Q: A phenylalanine in a loop of glucose-1-phosphate cytidylyltransferase lies at the target site, and the binder is a nanobody. Here are the sequences, each numbered consecutively rather than by an antibody scheme.

Target: MTTRLPVVILCGGKGTRLREETEFRPKPMILVGGRPLIWHIMKLYAHFGFTDFMLCLGYKGELIREYFFNYDWNHSDILLELGSKRVTRLRNSSRDEQNWRLWLIDTGQETFTGGRLKRLAPYLAESGSDLFFATYGDGVANIDIPSLLAFHLRHGKLATVTAVRPASRFGELGIEDGFVRHFQEKPQTSAGWINGGFFVLHRKVLDLIGGDETSFESEPLQQLSAMGELAVYCHEGFWQCMDTYRELELLNHLYSTGEVPWKVWE

Starting nanobody: QVQLQESGGGLVQPGGSLRLSCAASGSISNFLMIGWYRQVPGKERELVATILINGITHFADSARGRFTISRGNAKNTVYLQMNNLKPEDTAVYYCWSVDLWDVTKQTWGQGTQVTVSS

How does the nanobody meet that residue?

A: All structures and outcomes here are computational predictions, with effects on binding taken from an interface score rather than measured by experiment. The nanobody's L32, in CDR1, rests against that phenylalanine, the target's F50. CDR2 covers the target's H47, F48 and P146, while CDR3 reaches the N-terminal residues, L131 and L153.

Q: Taking that nanobody as the baseline, what does I56N+L100R do?

A: It ranks worse. In the baseline, I56 in CDR2 touches the target's F48, and L100 in CDR3 lies along the target's R4. The variant has no reliable pose. A polar group beside the ring or a positive charge beside arginine could be responsible.

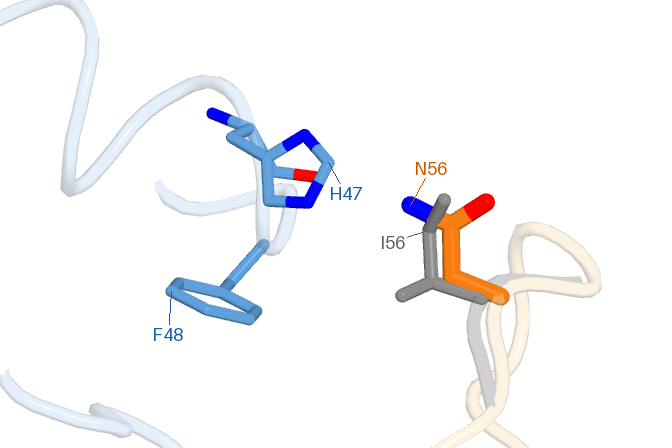
I56N near the target's H47 and F48, overlaid on the earlier pose, with the old side chain gray, the new one orange and target residues blue. Here and below, any dashes link polar atoms that lie close in one sampled model; some don't hold up in repeat predictions, and the text doesn't count them.

Q: What about I56V+D102R?

A: This pair is predicted to be beneficial and becomes the baseline. V56 stays nonpolar, keeps the target's F48 and adds H47, while the binder's W101 gains contact with R4. CDR3 position 102 has no lasting target contact before or after, but neither mutation is isolated.

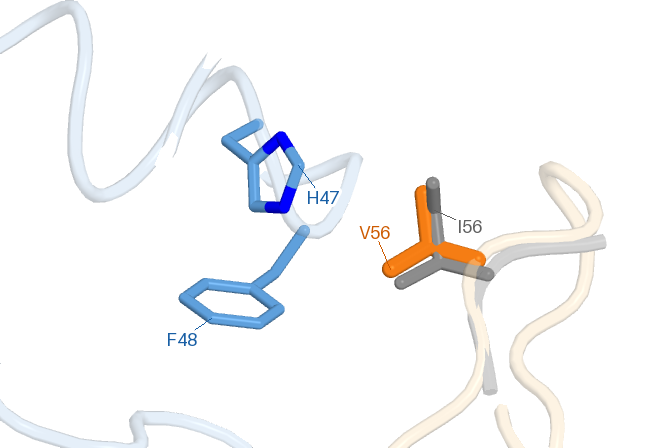
I56V beside the target's H47 and F48.

Q: And T50V, in CDR2?

A: It is superior by the score and is carried forward. Both threonine and valine only graze the target's P146, and the binder's H58 loses a hydrogen bond to D144, so the contacts do not explain the gain. Replacing a hydroxyl with a methyl may suit the proline's nonpolar surroundings.

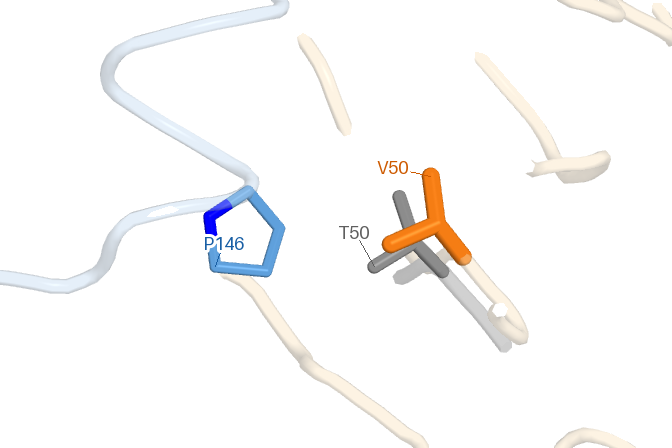
T50V beside the target's P146.

Q: How does L32I+L52Y fare?

A: It ranks far worse. The binder's L32 meets the target's F50, and L52 in CDR2 nestles among F48, F50 and P146. The variant cannot be placed with confidence, perhaps because altered branching or a bulky ring spoils that fit.

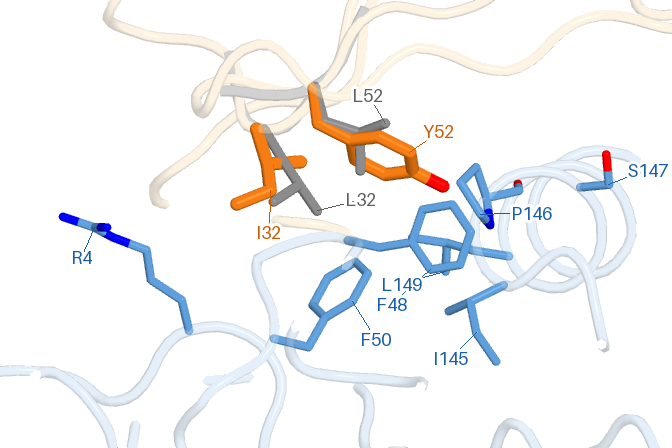
L32I+L52Y overlaid on the earlier pose, near the target's F48, F50 and P146.

Q: What about V98A+L100I, both in CDR3?

A: They are expected to hurt badly. The binder's V98 leans on the target's L153, and L100 on R4. Alanine offers less nonpolar surface and isoleucine a different shape, but with no dependable pose, either explanation is tentative.

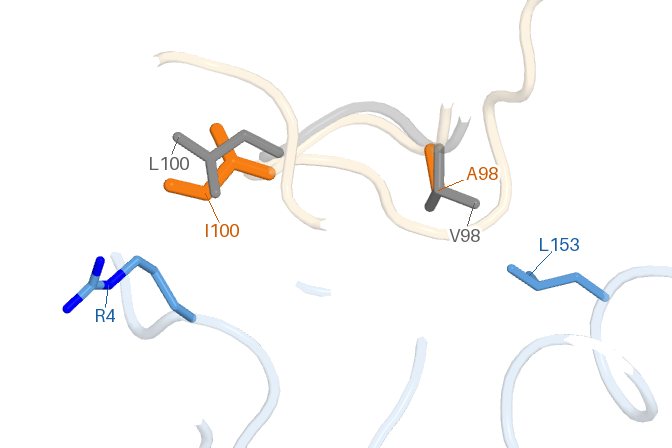
V98A+L100I beside the target's R4 and L153.

Q: And L52F+T104R?

A: The variant underperforms sharply in silico. Besides replacing the leucine against the target's F48, F50 and P146, it removes CDR3's T104, which hydrogen-bonds to D130 and touches L131. Arginine could in principle pair with aspartate, yet no convincing pose emerges.

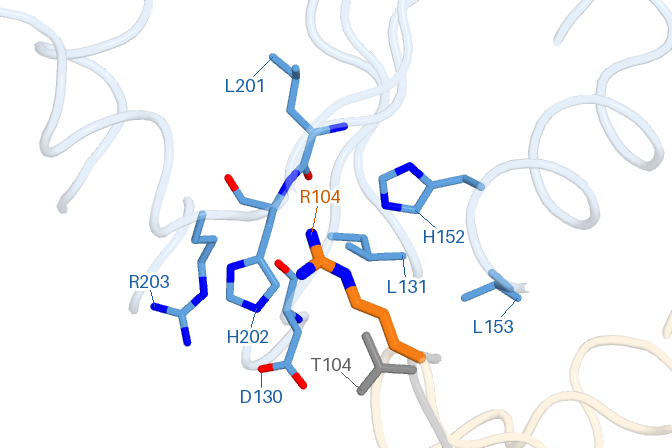
T104R overlaid on the earlier pose, near the target's D130, L131 and L153.

Q: What happens with L52Y+L100M?

A: It is far inferior by the score. The binder's leucines touch the target's F48–F50–P146 patch and R4 respectively, whereas the variant's placement is uncertain. A ring at 52 again accompanies a large drop, suggesting limited room, though always alongside another mutation.

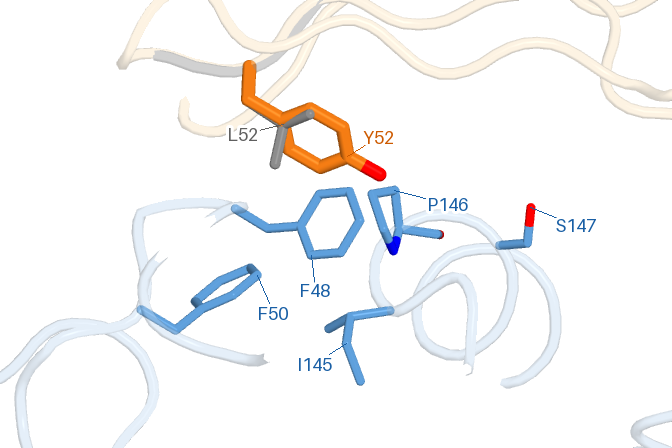
L52Y overlaid on the earlier pose, near the target's F48, F50 and P146.

Q: What does T104K do alone?

A: It is predicted to be strongly deleterious. Threonine's hydroxyl bonds to the target's D130 while the residue rests on L131, and lysine yields no trustworthy pose. A charge complementary to D130 apparently cannot replace that compact fit.

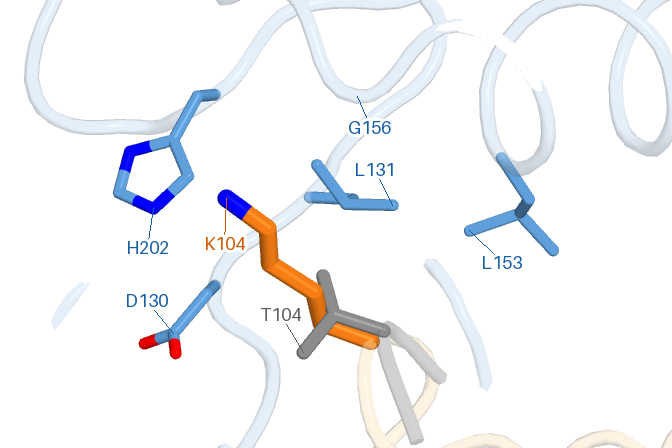
T104K near the target's D130 and L131.

Q: How about H58N+Q106V?

A: That ranks worse. In CDR2, H58 touches the target's D144, P146 and S147 and hydrogen-bonds to S147; N58 has only a hydrogen bond to D144. In CDR3, V106 still touches L153 but lacks glutamine's bond to its backbone. The binder's L47 gains contact with S147, which seemingly does not compensate.

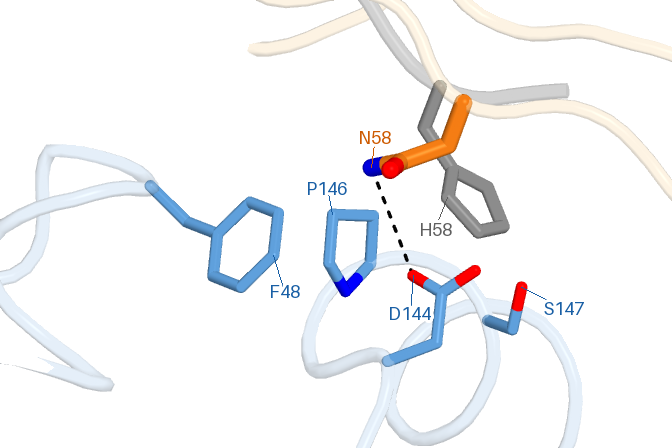
H58N near the target's D144, P146 and S147.

Q: And L32K+L52Q?

A: A heavy loss is predicted. Both binder leucines touch the target's F50, and L52 also covers F48 and P146. Charged or polar groups are probably costly to bury there, and the modelled complex becomes unreliable.

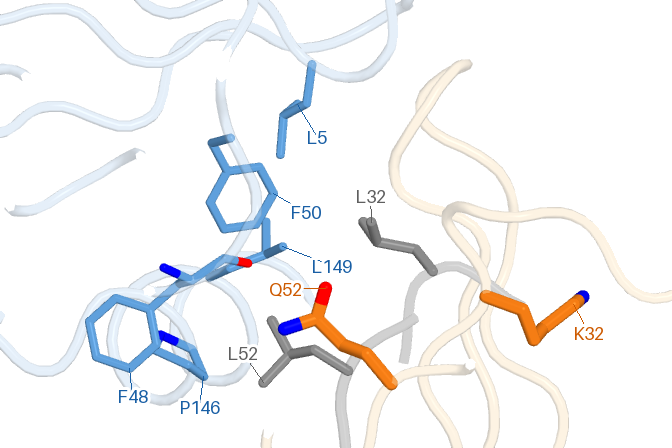
L32K+L52Q overlaid on the earlier pose, near the target's F48, F50 and P146.

Q: What about L32R+V56P?

A: It ranks much worse. The binder's L32 and V56 lie against the target's F50 and F48 respectively, but the variant has no well-defined position. Arginine brings charge to a nonpolar contact and proline constrains the CDR2 backbone, so either may be at fault.

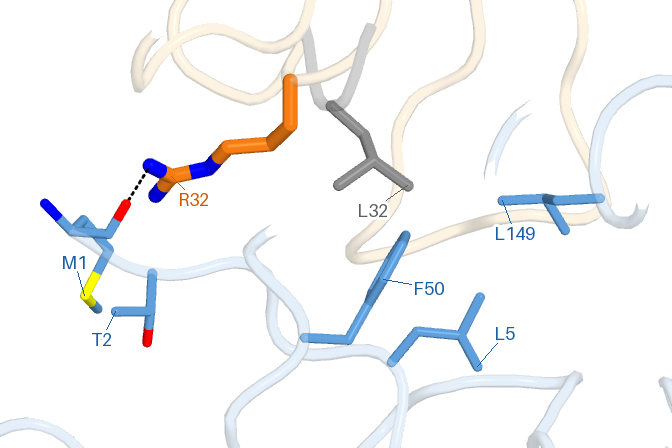
L32R near the target's L5, F50 and L149.

Q: How does T104I do?

A: It is expected to hurt greatly. Isoleucine keeps threonine's branching and might suit the target's L131, but it cannot hydrogen-bond to D130, and no credible pose results. Since lysine also fares poorly, this position seems to need small size, a hydroxyl or both.

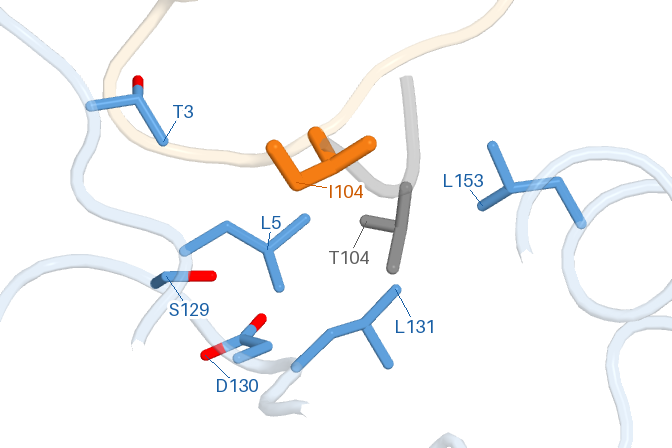
T104I near the target's D130 and L131.

Q: And V50G+V103L?

A: This variant is markedly inferior by the score. The binder's V50 only skims the target's P146, while V103 in CDR3 contacts L5 and L131. Glycine might loosen CDR2, or leucine might crowd its neighbours; the pose is too uncertain to tell.

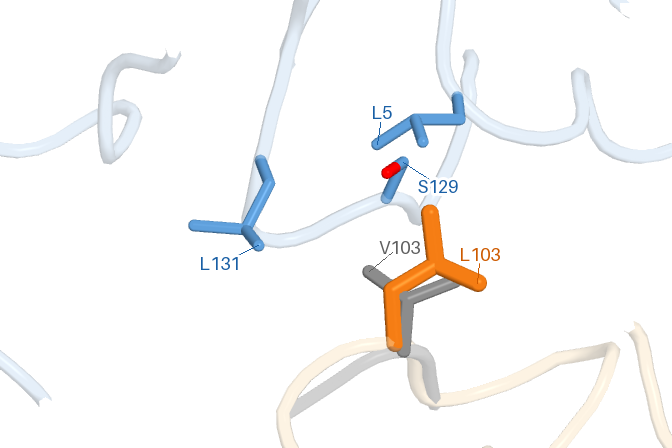
V103L overlaid on the earlier pose, near the target's L5, S129 and L131.

Q: What does H58S+W101Y do?

A: It outperforms the baseline by a wide margin in silico and replaces it. S58 gives up histidine's contacts with the target's S147, but hydrogen-bonds to D144 and still touches P146, while the binder's L47 now reaches S147. In CDR3, W101 lies against T2 and R4, whereas Y101 only brushes T2.

The variant with N58 also gains the D144 bond and L47 contact, so those alone cannot explain the result. Serine's small size may help, but so may the change at 101.

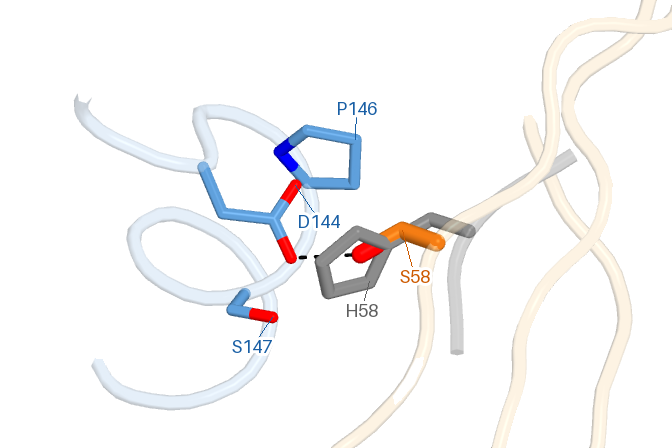
H58S beside the target's D144, P146 and S147.

Q: What about Q106V by itself?

A: It is predicted to be neutral, so Q106 stays. Valine keeps the contact with the target's L153 and loses the backbone hydrogen bond, which therefore seems dispensable. That points to H58N in the earlier pair, although the baseline differs.

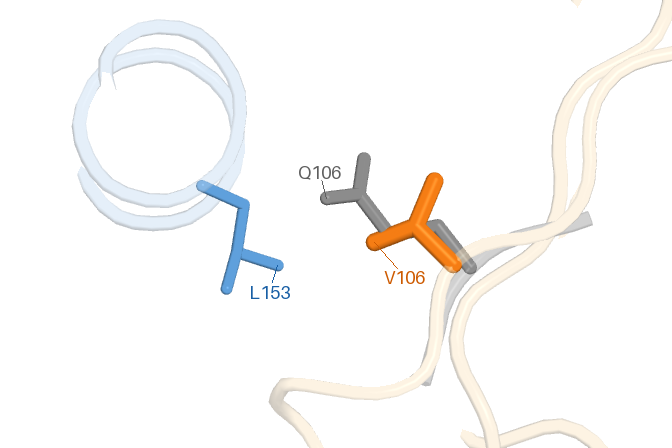
Q106V beside the target's L153.

Q: And Y101F?

A: It ranks about the same, and Y101 is kept. Tyrosine's light touch on the target's T2 gives way to phenylalanine resting against R4. The hydroxyl appears to matter little.

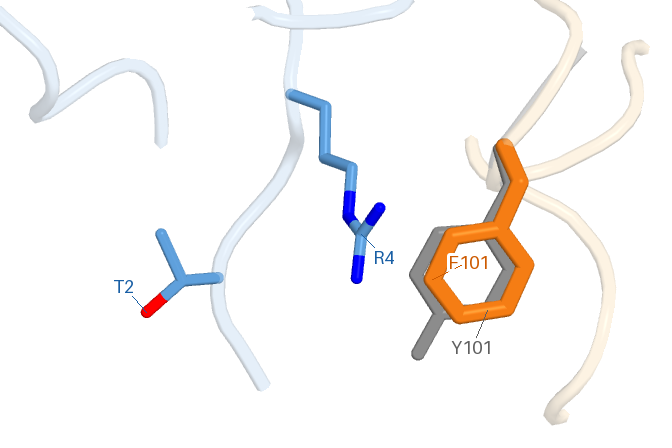
Y101F near the target's T2 and R4.

Q: How does V56F+S58W fare?

A: It underperforms severely in silico. F56 touches the target's H47 and F48, as valine does. W58 keeps a hydrogen bond to D144 and lies against D144 and S147, but leaves P146. Elsewhere, the binder's M33 loses P146, Y37 loses R154 and L47 loses S147, suggesting that the added bulk displaces the nanobody.

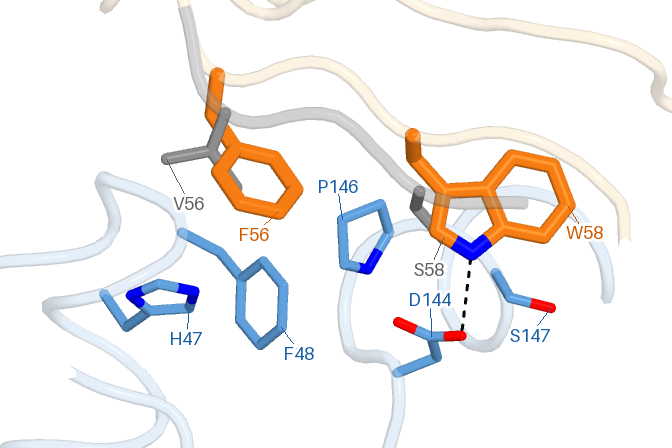
V56F+S58W near the target's H47, F48, D144, P146 and S147.

Q: Which design ranks best overall?

A: The one carrying T50V+I56V+H58S+W101Y+D102R. It ranks far better than the start, and its predicted interface is confident.

Final nanobody: QVQLQESGGGLVQPGGSLRLSCAASGSISNFLMIGWYRQVPGKERELVAVILINGVTSFADSARGRFTISRGNAKNTVYLQMNNLKPEDTAVYYCWSVDLYRVTKQTWGQGTQVTVSS

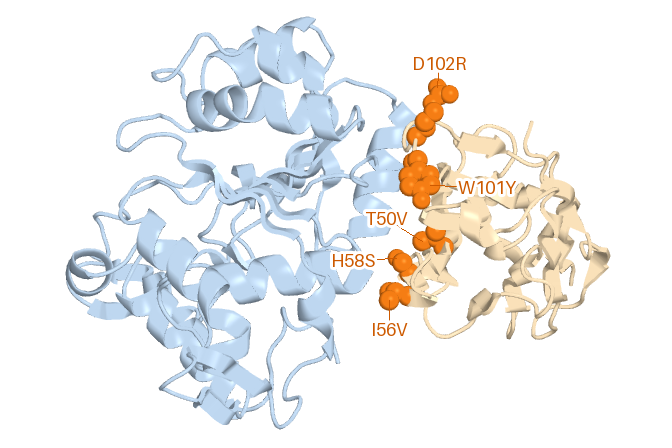
The whole final complex, with the target pale blue, the binder pale orange and side chains that differ from the start as orange spheres.

Q: What does this target want from a binder?

A: The predictions favor modestly sized nonpolar side chains over the target's F48, F50 and P146: binder L32, L52 and V56, with V50 nearby. Binder M33 covers P146, L149 and A150, and N54 hydrogen-bonds to the backbone of H47, though neither is varied. Beside the target's D144, the best design has a small polar residue, S58.

In CDR3, the clearest preference is for threonine at 104, next to the target's D130 and L131. The predictions also favor keeping binder V98 against L153, L100 against R4, and V103 against L5 and L131. Position 101 accepts tyrosine or phenylalanine, and 106 glutamine or valine.

They disfavor long charged or larger nonpolar residues at 104, charge at 32, rings or polar groups at 52, and bulky rings at 56 and 58 together. Apart from those at 104, these warnings rest on paired mutations, so each position's share remains uncertain.